Side-chain changes in a minibinder directed at a bacterial RimJ/RimL family protein N-acetyltransferase

The surface that the binder covered on its target, a bacterial protein N-acetyltransferase of the RimJ/RimL family, was made up of β-strands, a helical stretch and neighbouring loops. Methionines and aromatic rings lay there among charged side chains and accessible backbone groups. The binder was a 63-residue miniprotein with three helices and a short C-terminal tail. All structures were computed, so every effect on binding described here is a prediction drawn from models and not a measurement.

Target sequence: MKTEEKQLYTETDRLYIKTLEKEDYERWTEGFRHRLPSQHKFDGDSINLEEWSQERFDGMVEQFEKMAENDDLYVLGIFRKSDDKHIGKIDLSTIMRDNFQWGMIGYRIHNQFWNQGYGTEAVSEGLTLAFEELGYHRVEAHINLDNPASIRLAEKVGLTFECTRKRFIYEDDKWTDNHVYVKNAD

Starting binder sequence: MPTAEELMQQRAEVKEAVKNGEISVDELYRKLSEIYAKFYELYENGKIEELDFMIIALLRSFF

In silico complex, binder last:
Amino acid sequence: MKTEEKQLYTETDRLYIKTLEKEDYERWTEGFRHRLPSQHKFDGDSINLEEWSQERFDGMVEQFEKMAENDDLYVLGIFRKSDDKHIGKIDLSTIMRDNFQWGMIGYRIHNQFWNQGYGTEAVSEGLTLAFEELGYHRVEAHINLDNPASIRLAEKVGLTFECTRKRFIYEDDKWTDNHVYVKNAD
Amino acid sequence: MPTAEELMQQRAEVKEAVKNGEISVDELYRKLSEIYAKFYELYENGKIEELDFMIIALLRSFF
Repeated sequence: MKTEEKQLYTETDRLYIKTLEKEDYERWTEGFRHRLPSQHKFDGDSINLEEWSQERFDGMVEQFEKMAENDDLYVLGIFRKSDDKHIGKIDLSTIMRDNFQWGMIGYRIHNQFWNQGYGTEAVSEGLTLAFEELGYHRVEAHINLDNPASIRLAEKVGLTFECTRKRFIYEDDKWTDNHVYVKNAD
Repeated sequence: MPTAEELMQQRAEVKEAVKNGEISVDELYRKLSEIYAKFYELYENGKIEELDFMIIALLRSFF
């Protein structure tokens, strides 16, 4: 069975956003190496870079390539044009195709780059990619109630609160409530 | 405890059930979250590699 690799690329004024590739290893690790200490519960800890060899990173990219070929998941790196640094990621995943054309968006910006408008700039373009290149009709973000930064970003990029799903996602050894923020294509 | 492969099969079956009208979209959300919780348990118990769990977690847009 033949599968075709799906590559995505787009630009904003200050950023380029593209499918993560094996050649991105050094920039990817530098983004994580320079993270500031975690600022809140949802900002996560730094990863253990000693455990992330080129070989391990290549394996991750190969899995992302397979998921994209199967229309399951598209993982994009966000890079700054001025110095090519890895700023963060956008991920787009397919919930249901056919009569739904329904996907999800996730996003994360390395905390050393916060408060510069990069999140809004990148996620706005990520939504355009989702609608125009991937053909989604509906894109959701699932956001924990205790994550006001992510909620604010969702609102800035035009997502609209639709509902709260109680005890929806299992994390931290319990079922947690999550807001569903939505944008449908015109 | 199901294997990672069996959990992916269960995920596909749940999506098919929604397409066929056998379960609701609200039930889809709940069933996928239960499958995710079982993947998390496999990872916590060392039954799947961190990379496999990261891919599953991204299907839930948690990162």

In the starting model, helix 1 of the binder lay against target M96, helix 2 ran past target W102, F168 and W175, and helix 3 covered target M60, F64 and M67. Each variant was built from, and compared with, the best design so far, called the reference. The starting design was the first reference.

(1) The variant D26→V + L59→M was predicted to diminish binding and was discarded. In the reference, binder D26 on helix 2 formed a salt bridge with target R165, while binder L59 on helix 3 rested against target M67 and D72. The variant could not be placed reliably on the target, so its contacts were unknown. Valine cannot pair with an arginine as a carboxylate does, which offered one plausible cause, but its effect could not be separated from that of the longer, more flexible methionine.

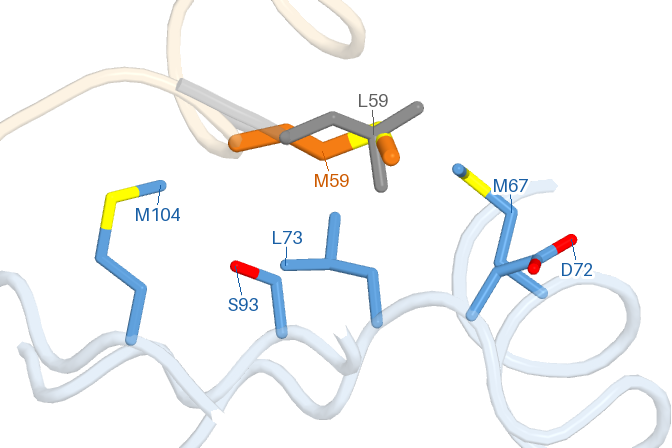
The binder change L59→M beside target M67, D72 and S93, with the old side chain in gray, the new one in orange and target residues in blue. The close-ups each come from a single predicted structure, whose polar contacts are dashed; the text goes by what most predictions agree on, which may be fewer bonds.

(2) L28→V, in helix 2, was inferior by the score and was not kept. The leucine had leaned on the indole ring of target W102, and with valine no dependable model of the complex emerged. Valine is shorter and less suited to a helix, so it may have fallen short of the ring or unsettled helix 2.

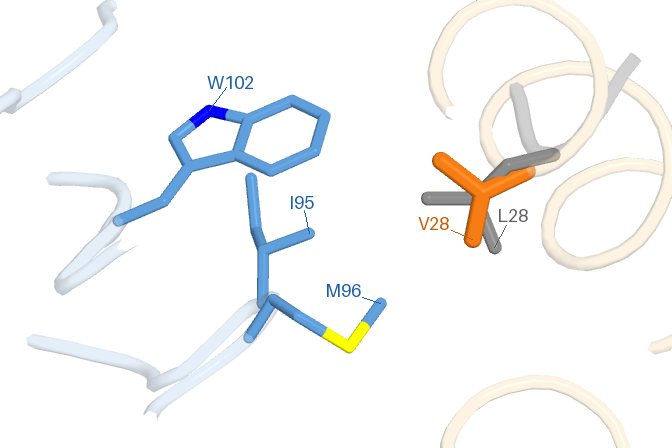
Binder L28→V with target I95, M96 and W102.

(3) With F63→Y at the end of the tail, predicted binding was essentially unchanged, and the reference stood. The phenylalanine had only grazed target G106 and Y107, whereas the tyrosine formed a hydrogen bond between its own backbone and that of Y107. That bond did not involve the added hydroxyl. Elsewhere, binder V25 gained contact with target F100, and binder E34 lost contact with target W175.

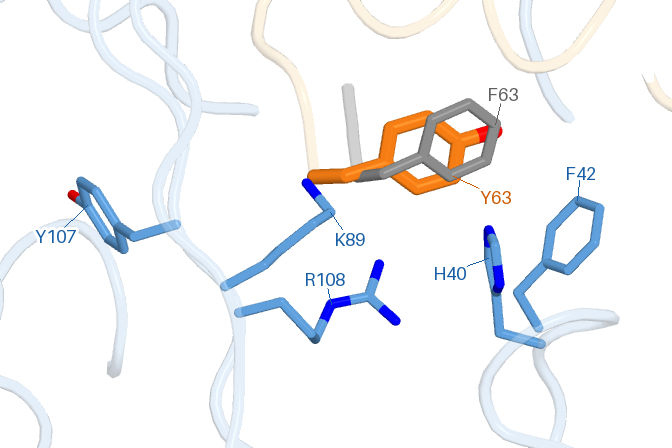
The F63→Y change near target F42, K89, Y107 and R108.

(4) L59→I scored level with the reference, so leucine stayed at this helix 3 position. Isoleucine kept the contact with target M67, gave up target D72 and made a backbone hydrogen bond to target S93, while binder Y36 came against target Y170. Either aliphatic isomer appeared adequate for covering the methionine.

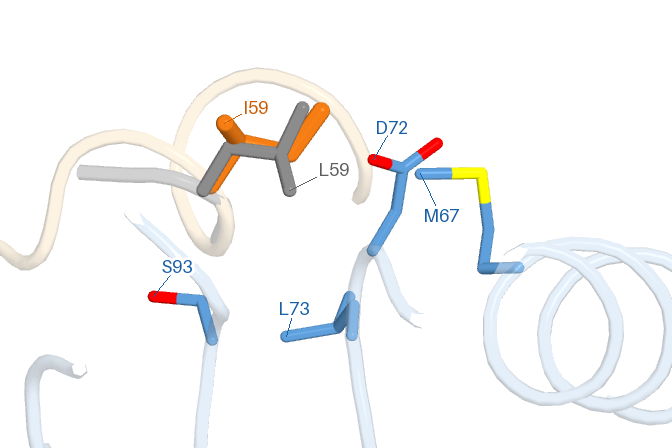
Binder L59→I among target M67, D72, L73 and S93.

(5) D26→E made no appreciable difference to the score and was not adopted. The longer acid preserved the salt bridge from helix 2 to target R165, suggesting that this pairing could accommodate an extra methylene. Binder I55 parted from target F64, and binder S61 lost its hydrogen bond to target D91, without an evident net cost.

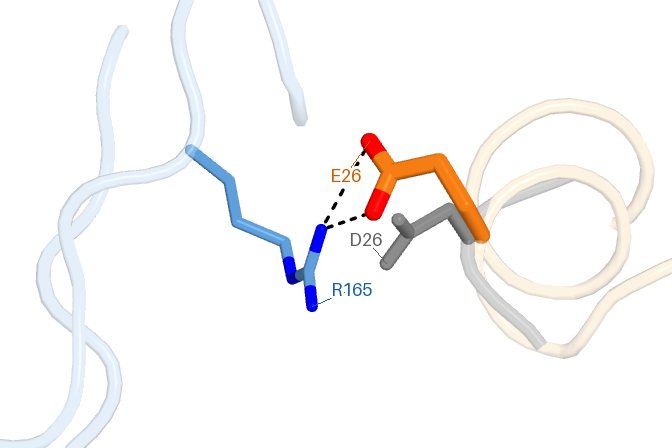
The D26→E change opposite target R165.

(6) The variant I55→M was neither superior nor inferior by the score, and isoleucine was retained. From helix 3, it had nestled among target Q63, F64 and M67, of which the methionine reached only M67. The contacts did not explain why this narrower footprint carried no penalty.

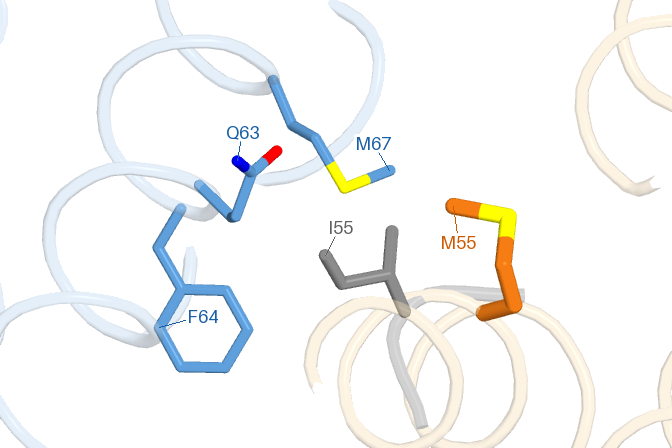
Binder I55→M with target Q63, F64 and M67.

(7) F63→W left predicted binding about where it was, and the reference was kept. Where phenylalanine had brushed target G106 and Y107, the larger indole lay against target K89 and R108, whose long cationic side chains can suit an aromatic face. On helix 2, however, binder E34 lost target W175 and binder A37 lost target Y170, which may have offset any gain at the tail.

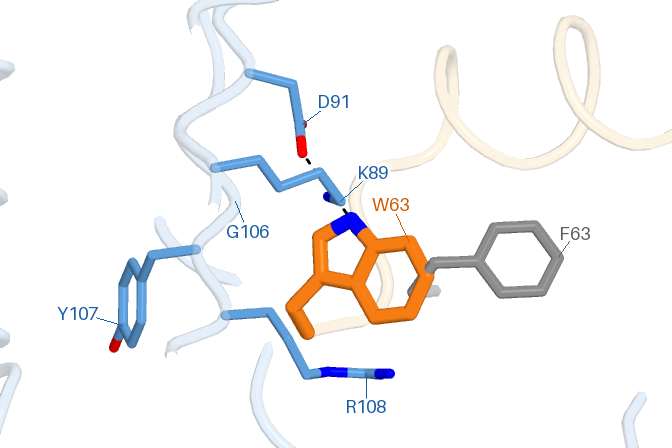
F63→W near target K89, G106, Y107 and R108, with the old binder superimposed on the new pose.

(8) The combination L28→V + L59→D was predicted to diminish binding severely and was rejected. The leucines had supplied nonpolar contact, L28 with target W102 and L59 with target M67 and D72, and the variant yielded no trustworthy bound arrangement. Because L28→V alone had been less damaging, the aspartate probably added to the loss. It would have put a negative charge beside a methionine and close to the acidic D72.

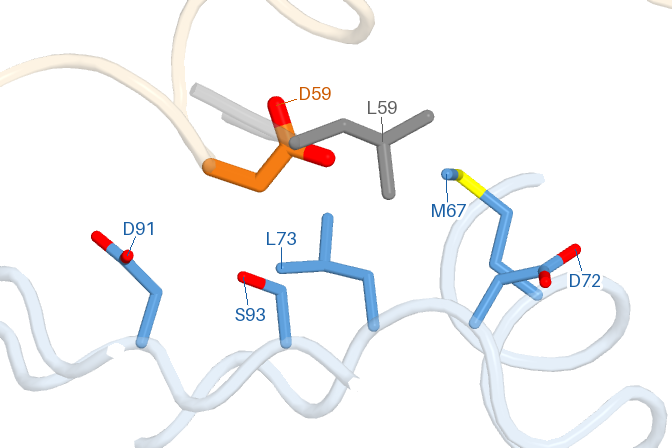
Binder L59→D with target M67, D72, L73 and D91.

(9) For K19→I, in helix 1, the score hardly moved, and lysine remained. Isoleucine still touched target M96 but could not reproduce the lysine's salt bridge with target D98. Binder V25 picked up target F100, while binder Y29 and E34 lost target H142 and W175, respectively. The salt bridge seemed dispensable, perhaps because water competes well for charges at a protein surface.

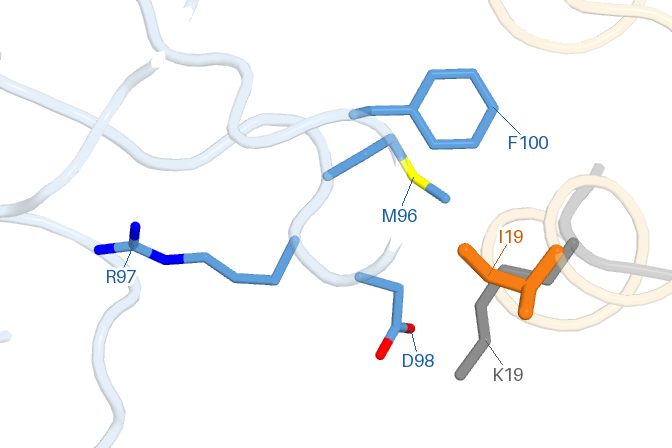
The K19→I change beside target M96, D98 and F100.

(10) F62→Y, in the tail, was on a par with the reference and was not carried forward. Both rings rested on target I169, and the new hydroxyl found no hydrogen-bonding partner on the target, which could account for the neutral result. Binder I55 also lost its contact with target F64.

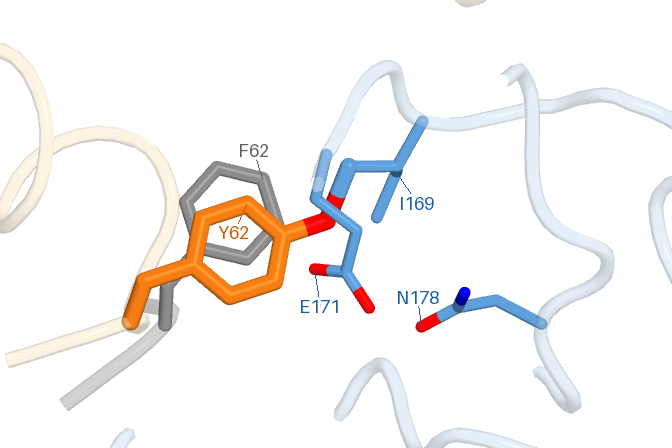
Binder F62→Y near target I169, E171 and N178.

(11) K19→V had no clear effect on predicted binding, leaving the starting design as the reference. Valine touched target M96 and D98 without the former salt bridge. Binder L59 gained a backbone hydrogen bond to target S93, and binder F63 met target F42. Together with K19→I, this suggested that position 19 did not need a positive charge.

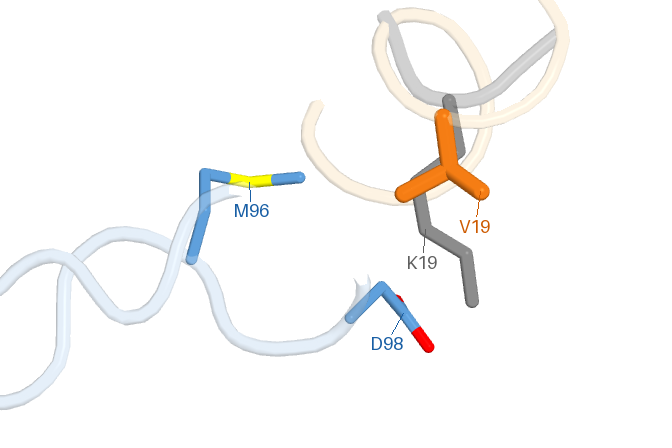
The K19→V change with target M96 and D98.

(12) A37→Y, in helix 2, was predicted to boost binding, and the variant became the reference. Tyrosine faced the same target residues as alanine, Y170 and W175, but its ring presumably covered these aromatic side chains more fully than a methyl group could. Binder R60 also reached target F168. The improvement came even though binder S33 and E34 lost contact with target W175, and binder Y29 with target H142.

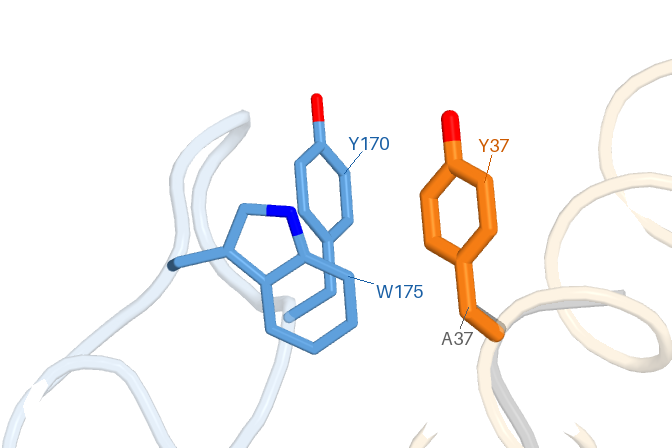
Binder A37→Y facing target Y170 and W175.

(13) Made on the Y37 background, F62→K was superior by the score and was carried forward. Phenylalanine had simply lain against target I169. Lysine kept that contact, added target H142, hydrogen-bonded to target N144 and N178, and paired its backbone with that of target Y107. The site appeared to suit a flexible hydrocarbon stem with a polar tip better than either ring tried there. In addition, binder Y40 formed a hydrogen bond with target D173, and binder S61 formed one with target S93 and touched target I105, while binder R60 left target F168.

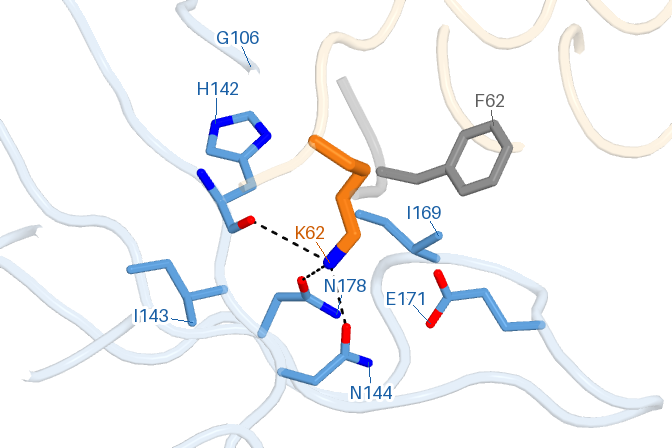
The F62→K change among target H142, N144, I169, E171 and N178.

(14) R11→Q + V18→I, both in helix 1, proved markedly inferior by the score, and neither change was kept. The arginine had made only glancing contact with target D72 and T94, and glutamine made no persistent contact. Isoleucine, like valine, sat against target M96 and F100. Other losses were scattered: binder K15 no longer hydrogen-bonded to the backbone of target T94, binder V25 left target W102, and binder L59 lost its backbone hydrogen bond to target S93. The binder may have shifted on the surface, but neither change could be singled out as the cause.

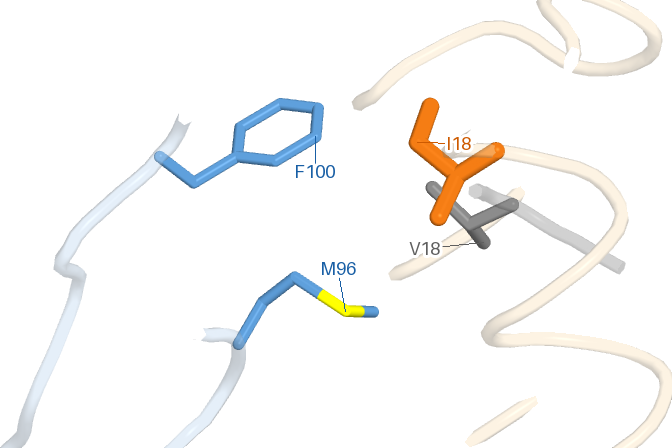
Binder V18→I with target M96 and F100.

(15) Together, V18→L + S61→G were predicted to boost binding, and both joined Y37 and K62 in the reference. Leucine on helix 1 retained target M96 and F100 as partners. In the tail, serine had hydrogen-bonded to target D91 and S93 and touched target M104 and I105, whereas glycine merely skimmed target M104, H142 and I169. Binder L58 gained target D91, but binder V25 lost target W102, binder L28 lost target M96, and binder K62 lost its hydrogen bond to target N178. These contacts did not account for the improvement. A better fit of leucine or the backbone freedom of glycine might have contributed, but neither was tested alone.

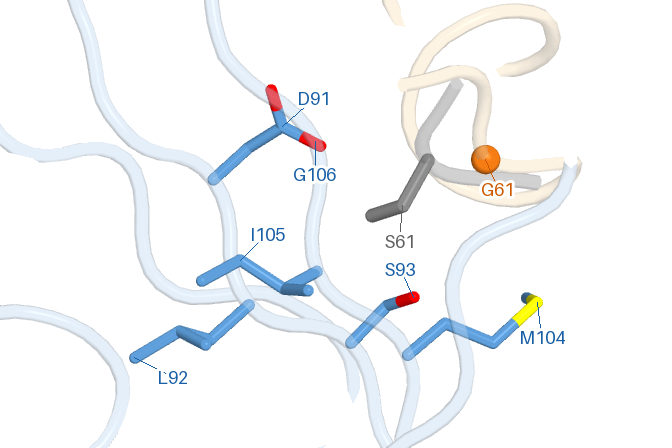
The S61→G change near target D91, S93, M104 and I105.

(16) The variant S33→N + R60→Q was superior by the score and replaced the reference. On helix 2, asparagine preserved the serine's contact with target F168 and its hydrogen bond to that residue's backbone, and extended to target I169. On helix 3, arginine had rested on I169, while glutamine only brushed it and target M104 and H142. Binder Y29 regained target H142, binder Y36 met I169, and binder K62 hydrogen-bonded to the H142 backbone. Meanwhile, binder L59 lost target D72, and binder F63 lost target I105 and Y107. Closer seating of helix 2 was a possible explanation, though the credit could not be divided between the changes.

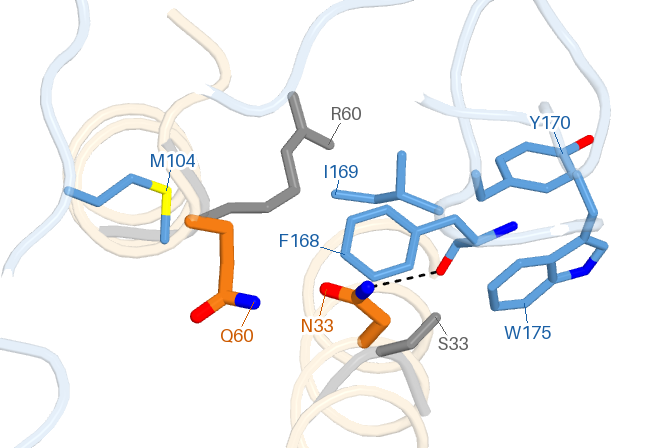
Binder S33→N + R60→Q with target M104, F168, I169, Y170 and W175.

The best design overall was variant 16, which carried V18→L + S33→N + A37→Y + R60→Q + S61→G + F62→K. It was far superior to the starting design by the score, and its interface was modelled with confidence. In that model, binder K62 hydrogen-bonded to target N178 and also formed a salt bridge with target E171.

Final binder sequence: MPTAEELMQQRAEVKEALKNGEISVDELYRKLNEIYYKFYELYENGKIEELDFMIIALLQGKF

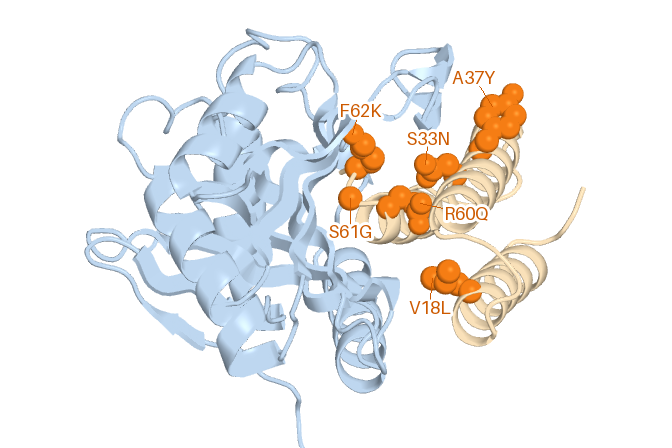
The whole final complex, with the target in pale blue, the binder in pale orange and the side chains that differ from the start as orange spheres.

Overall, the predictions favored a binder that covered the target's methionines and aromatic rings with nonpolar side chains. Binder L18 lay on target M96 and F100, binder L28 and Y29 on target W102, and binder L51, M54, I55, L58 and L59 across the patch containing target W52, M60, F64 and M67. Polar links ran from binder K15 and N33 to the target backbone, from binder Y29 to target E140, and from either acid at binder position 26 to target R165. Several of these positions were never varied, so their roles rested on modelled contacts alone.

The clearest preferences, each shown by a single change, were for tyrosine at binder position 37, against target Y170 and W175, and for lysine at position 62, amid target H142, I169, E171 and N178. Binder L18 with G61, and N33 with Q60, were favored only as pairs. Small aliphatic residues at position 19, methionine at 55, isoleucine at 59 and other aromatics at 63 were tolerated without benefit. The predictions argued against shortening binder L28 to valine, especially with an acid at position 59, and against the pairs D26→V + L59→M and R11→Q + V18→I.